# Fitting a minibinder to a UspA-like protein

The target, a universal stress protein UspA-like protein from Halobacteria, presents a strand flanked by helices and loops. Hydrophobic side chains lie close to charged residues and backbone polar groups, so a binder must cover the greasy surface while compensating for the water it strips from polar neighbors.

Target sequence: MYERVLCPTDGSDNAELAAKRAIRMAKQYNAELHVLYVVEKSREDPEQKGLAEKIAEERKAARSVIERLERNAADAGIAVESTVTTGIPRTAIETYADDHDIGAIVIGSTGADGVSEKLLGTVSKYVVNEAPADVLIVRRDSEIE

Starting binder sequence: PISSLLDFIARSMKDNIYRITESELLKSLDENDDSYEFIKVRKDDDDGFEYYRVPVPKDLKLL

Folding the sequences together gives this model.
């Protein structure tokens, strides 16, 4: 039985599938749902014009994702706590899970475009290796397409 | 009663749950195979973990 379930998200389709599973899990176990959106800083162009504006735009998108998930959680009658942070996704997830005593992490895998360095791809391997919590790695149902 | 992630999955799945090693799970994540989901769970009797693969749910209501 879990008291707290963490669902890291980047707003991707796979992350949305993971969120649906996390809401269902939280409802079944009367657990709190914790949603963590990590805005990853770009390292390639730290002096790039408009970097601060790009970060601000992603934080706006993160808020939209969070607000939708909060509505879905409320409709399901479960408690939700949401956080948007900027940083390194794997570190943010580990720190959050430890700080909040998370029992289970529900996370999406690499998206359909197959980029191994996408947030969810590399982070899911880290979570398997390092997280002190139970983990469900969610995949797309191919029949949905 | 104490429930686990395996119990949650068993309620939504009718297919077999396959035990795998950590190495097999990590290799599967590198492969572009979307037929399976993966589970890591804490063992009751020690500090270690067990790893499983499970067919992706086919019922949209279970996602």

Every structure and binding outcome here comes from computation, not measurement. Each design makes replacements in the incumbent, the best binder so far.

## Design 1: E22->K

The predicted verdict on E22->K is improved binding. In the binder's second helix, E22 only grazes target V128 and N129, whereas lysine rests against both and hydrogen-bonds to N129. Its long hydrocarbon stem and donor tip plausibly suit this pairing of nonpolar and polar residues. K22 is carried forward.

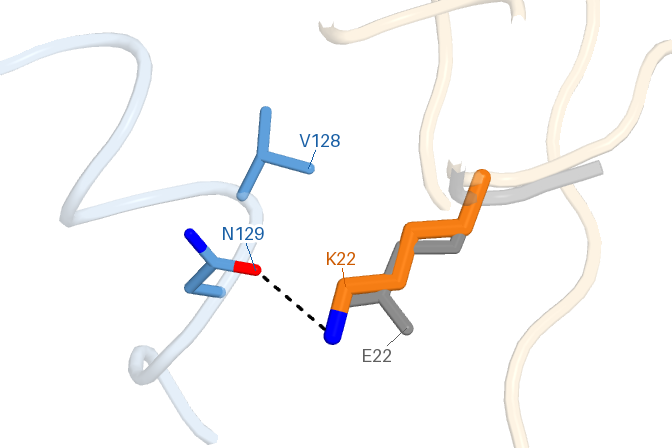
E22->K near target V128 and N129, with the old side chain gray, the new one orange and target residues blue. Only one of the repeated predictions is pictured each time, with dashes for its possible hydrogen bonds; the text follows the consensus of the predictions, so the two can differ.

## Design 2: F38->N

With F38->N applied, predicted binding is greatly reduced. F38, in the binder's first strand, pairs its backbone with target I137 and lays its ring against that residue. The variant yields no reliable pose, but a small polar amide is probably a poor substitute for this hydrophobic cover. F38 stays.

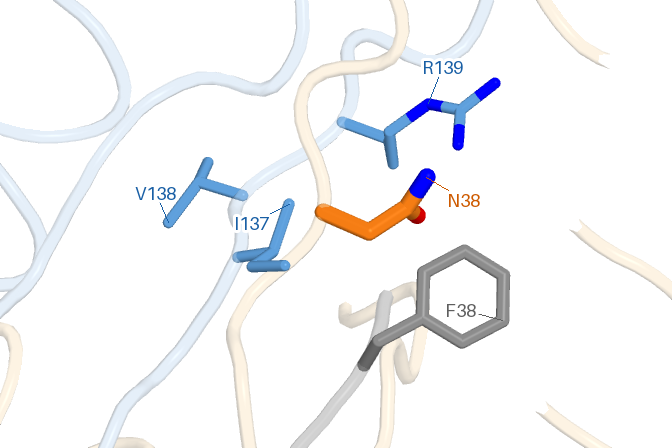
F38->N, overlaid on the incumbent's pose, beside target I137, V138 and R139.

## Design 3: L60->M

Applied to this binder, L60->M is predicted to be roughly neutral for binding. The loop leucine merely brushes target I144, and methionine finds no lasting partner, so little seems to be at stake in the exchange. The incumbent stands.

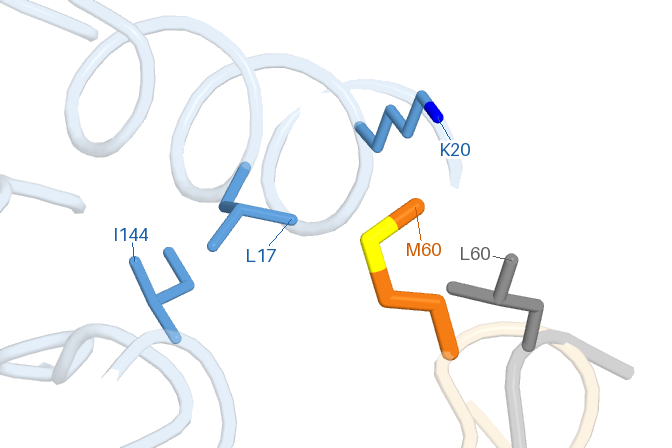
L60->M with target L17, K20 and I144.

## Design 4: F38->K, R42->M, F49->L

Together, F38->K, R42->M and F49->L are expected to lower affinity sharply. In the incumbent's strands, F38 covers target I137, R42 hydrogen-bonds to target P132 and D134, and F49 leans on target P132. The variant cannot be placed with confidence. Losing the F38 ring is a plausible cause, given design 2, but the other replacements may contribute. None is kept.

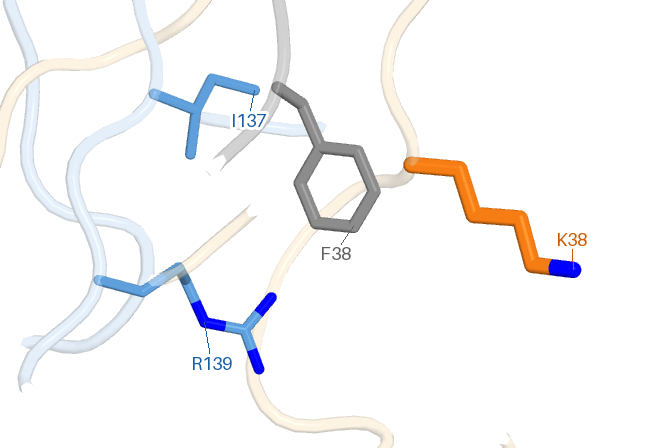
F38->K, overlaid on the incumbent's pose, beside target I137 and R139.

## Design 5: K40->F

Under K40->F, modelled binding is far worse. From the binder's first strand, K40 donates hydrogen bonds to the backbone of target V127, V128 and A131, where a helix ends. Phenylalanine preserves strand pairing with target V135 and makes ample hydrophobic contact, but it cannot donate to those carbonyls. Extra packing apparently fails to repay the lost polar bonds, and K40 is retained.

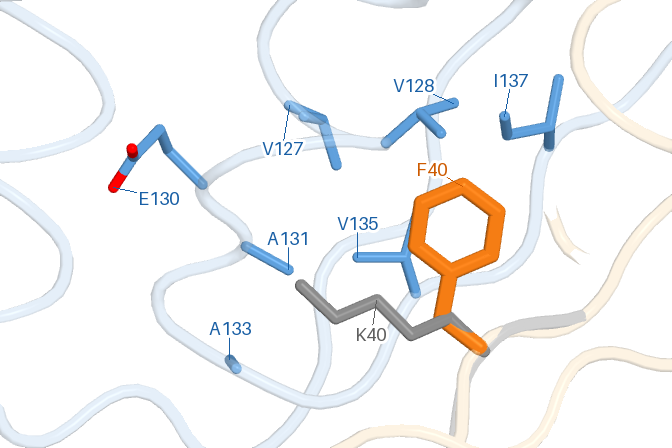
K40->F among target V127, V128, A131, V135 and I137.

## Design 6: E37->P

E37->P is worth a look, because it severely impairs predicted binding. In the binder's first strand, E37 forms a salt bridge with target R21 and lies against target V138 and R139. Proline loses these contacts and only skims target L136 and I137. Its constrained backbone, which lacks an amide hydrogen, may also distort the strand. The incumbent keeps E37.

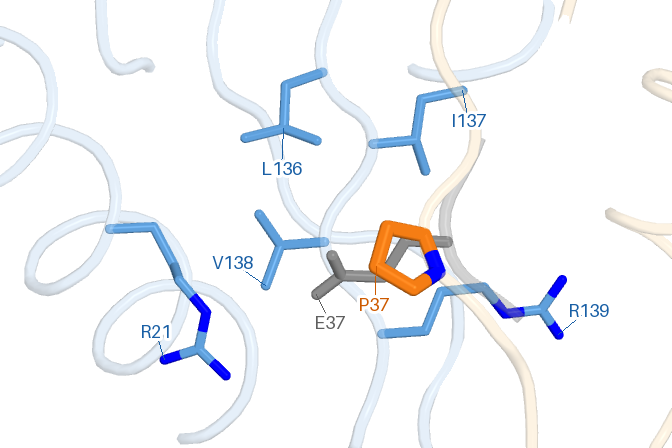
E37->P with target R21, L136, I137, V138 and R139.

## Design 7: V56->K, L63->I

For V56->K with L63->I, the computed verdict is about steady binding. Binder K56 keeps valine's contact with target D141 and adds a hydrogen bond to the backbone of target R140, while binder position 63 remains marginal. Nearby in the binder's tail, K58 loses its salt bridge to target D141, so gains and losses may cancel. Neither replacement is adopted.

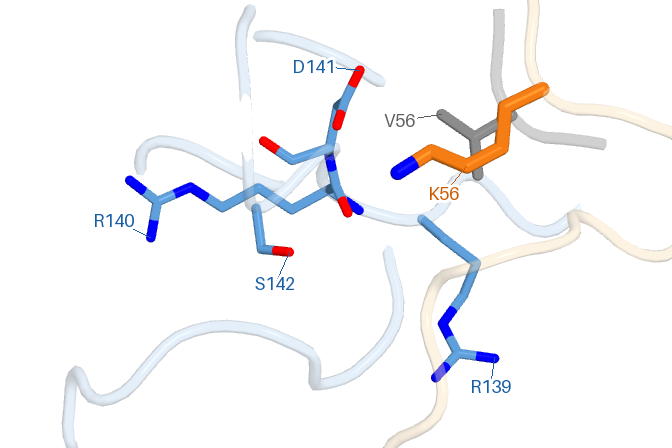
V56->K beside target R139, R140, D141 and S142.

## Design 8: L26->A, F38->V

With L26->A and F38->V applied, binding is predicted to fall steeply. In the binder's second helix, alanine gives up leucine's contacts with target K125 and V128. Binder V38 still pairs with the backbone of target I137 but no longer packs against that residue. Lost hydrophobic bulk is the likely problem, although the two effects cannot be separated. Both replacements are discarded.

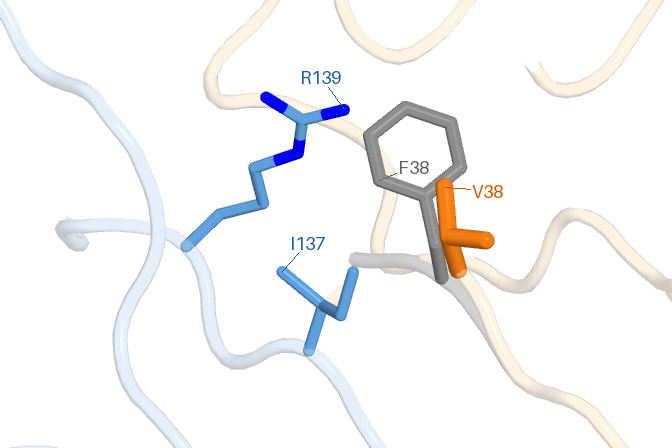
F38->V beside target I137 and R139.

## Design 9: S4->P, F49->W

Applied together, S4->P and F49->W are predicted to benefit binding. Binder P4 gives up serine's hydrogen bond to target M1 but nestles against target M1, Y2 and Y29. It sits at the start of the first helix, where proline's rigidity is often welcome. In the binder's second strand, the larger W49 ring extends contact from target P132 to A133. Either could supply the gain, and both enter the incumbent.

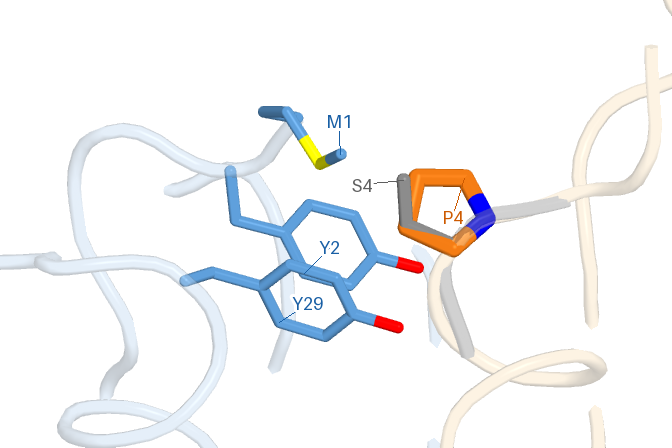
S4->P with target M1, Y2 and Y29.

## Design 10: F8->L, K40->I, L63->F

The combination of F8->L, K40->I and L63->F is expected to lower affinity greatly. In the binder's first helix, L8 touches target Q28 and Y29 but loses the ring's contacts with target R24 and M25. Binder I40 retains packing and strand pairing, yet forfeits hydrogen bonds to target V128 and A131. The binder's last residue also loses its backbone bond to target R24. The missing lysine echoes design 5, though it is not isolated here. The incumbent is unchanged.

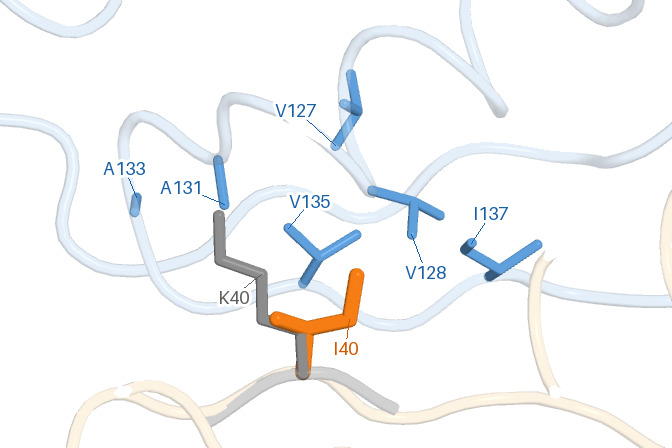
K40->I among target V127, V128, A131 and V135.

## Design 11: S35->K

Under S35->K, predicted binding is essentially unaffected. Neither side chain at this binder loop position holds a persistent contact with the target, which probably explains why the added charge is tolerated. S35 remains.

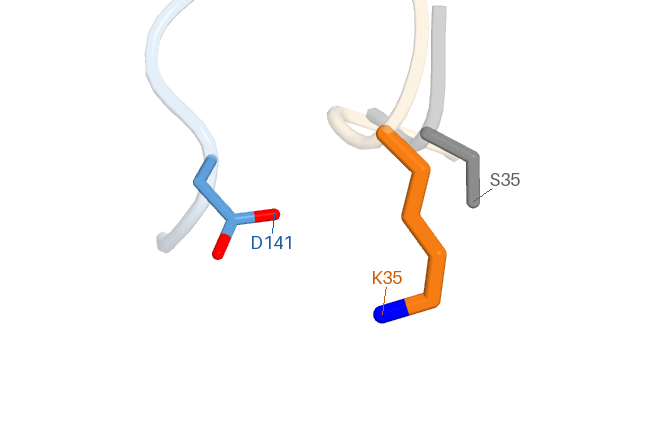
S35->K with target D141.

## Design 12: F8->L, R42->I

The pair F8->L and R42->I merits a look, because it impairs modelled binding. Binder L8 again lacks contact with target R24 and M25. Binder I42 keeps its backbone bond to target D134, but its hydrocarbon side chain cannot reproduce arginine's hydrogen bond to the target P132 carbonyl. Either loss could matter, and neither replacement is kept.

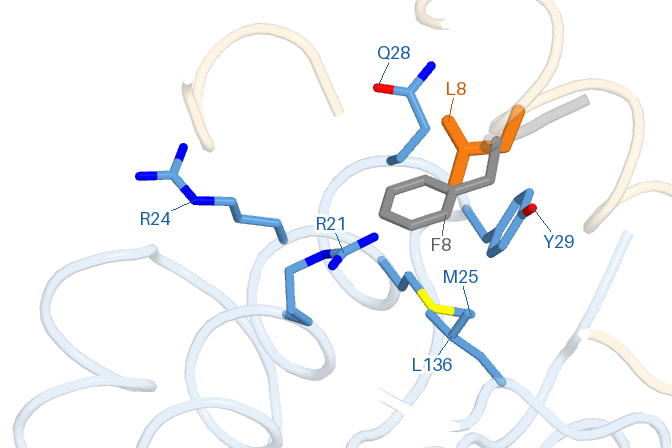
F8->L among target R24, M25, Q28 and Y29.

## Design 13: D34->L, V41->K, L60->R

For D34->L, V41->K and L60->R, the predicted verdict is much worse binding. In the incumbent, loop residue D34 forms a salt bridge with target R139, strand residue V41 rests on target D134, and loop residue L60 meets target I144. Each replacement exchanges charged and hydrophobic character, but without a trustworthy pose the contacts cannot identify the cause. The incumbent stands.

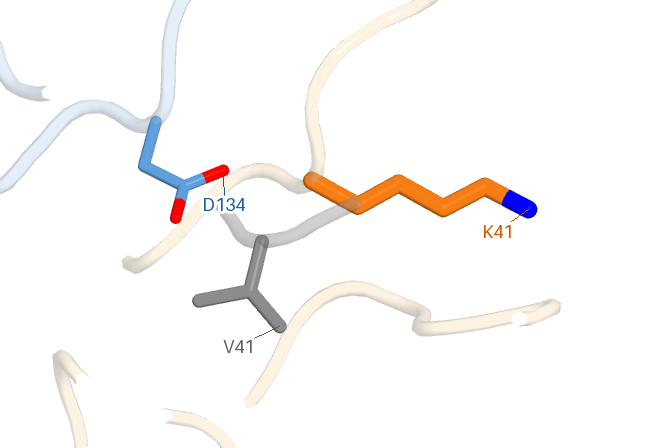
V41->K beside target D134.

## Design 14: R42->I, K58->L

With R42->I and K58->L applied, expected binding is reduced. Binder I42 again lacks the hydrogen bond to target P132, while binder loop position 58 trades a glancing contact with target D141 for one with I144. Together with design 12, this suggests that the arginine matters, although it is never replaced alone. R42 and K58 stay.

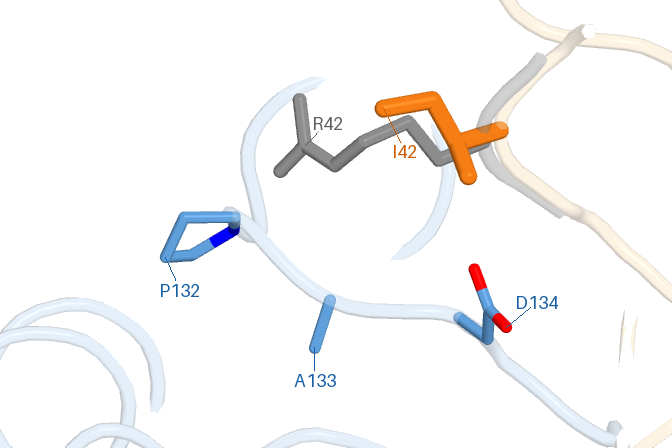
R42->I beside target P132, A133 and D134.

## Design 15: Y36->F, L62->D

Applied to this binder, Y36->F and L62->D are predicted to be about neutral for binding. Either ring at binder strand position 36 only grazes target R139. In the binder's tail, D62 forms a salt bridge with target R24 in place of a backbone hydrogen bond. That ion pair brings no evident net benefit, perhaps because water competes for both charges. Neither replacement is carried forward.

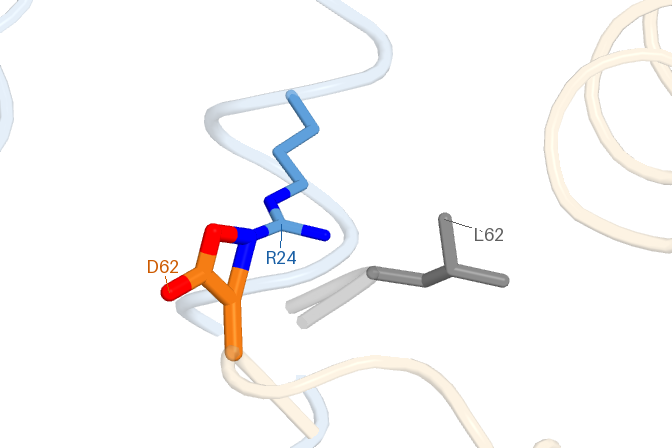
L62->D beside target R24, with the earlier binder overlaid on the new pose.

## Design 16: S3->N, D15->A, I39->L

Together, S3->N, D15->A and I39->L are expected to raise affinity. Near the binder's amino terminus, N3 hydrogen-bonds to target D134, which the shorter serine scarcely reaches. In the binder's first strand, L39 settles against target L136, where isoleucine makes only light contact. Binder loop position 15 has no stable target partner before or after. The new contacts are plausible contributors, but no replacement can be credited alone. All three are kept.

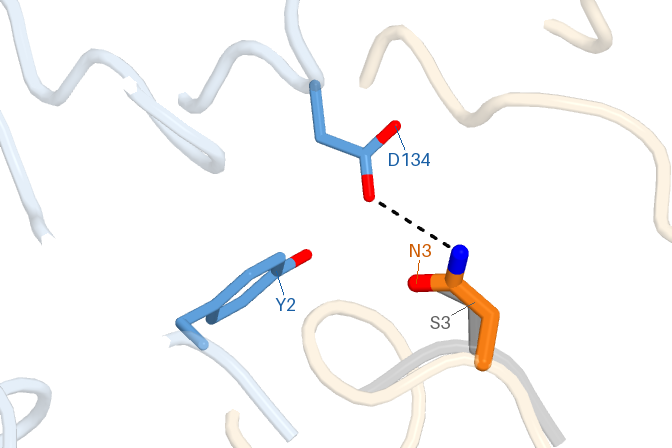
S3->N with target Y2 and D134.

## What the target asks of a binder

Design 16 is the best overall, with far better predicted binding than the starting binder. It carries S3->N, S4->P, D15->A, E22->K, I39->L and F49->W.

Final binder sequence: PINPLLDFIARSMKANIYRITKSELLKSLDENDDSYEFLKVRKDDDDGWEYYRVPVPKDLKLL

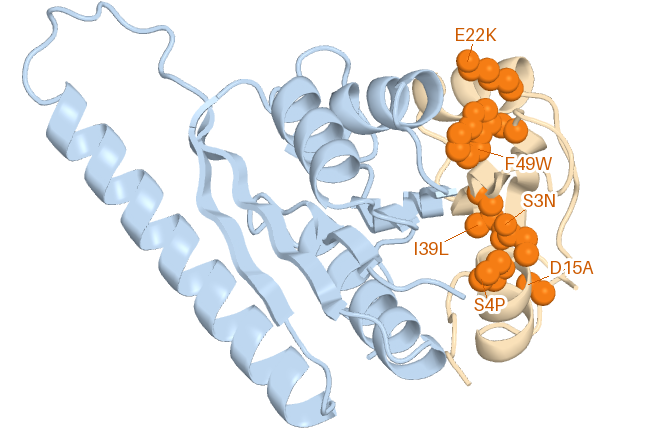
The final complex, with the target pale blue, the binder pale orange and side chains that differ from the start shown as orange spheres.

The predictions favor a binder strand paired with target V135 and I137, with side chains matched to their surroundings. Single replacements give the clearest support: acidic E37 facing target R21, bulky hydrophobic F38 over target I137, and K40 donating hydrogen bonds to the carbonyls around target V128. Binder R42 appears to serve as a similar donor to target P132.

Around this strand, the predictions favor binder K22 against target N129. On the less direct evidence of combined replacements, they also favor large hydrophobic side chains at binder F8, L26, L39 and W49, proline at position 4, and a hydrogen-bonding amide at position 3.

The changes to avoid, by these predictions, are proline at binder position 37, a small or polar residue at 38, and hydrophobic substitutes for the donors at 40 and probably 42.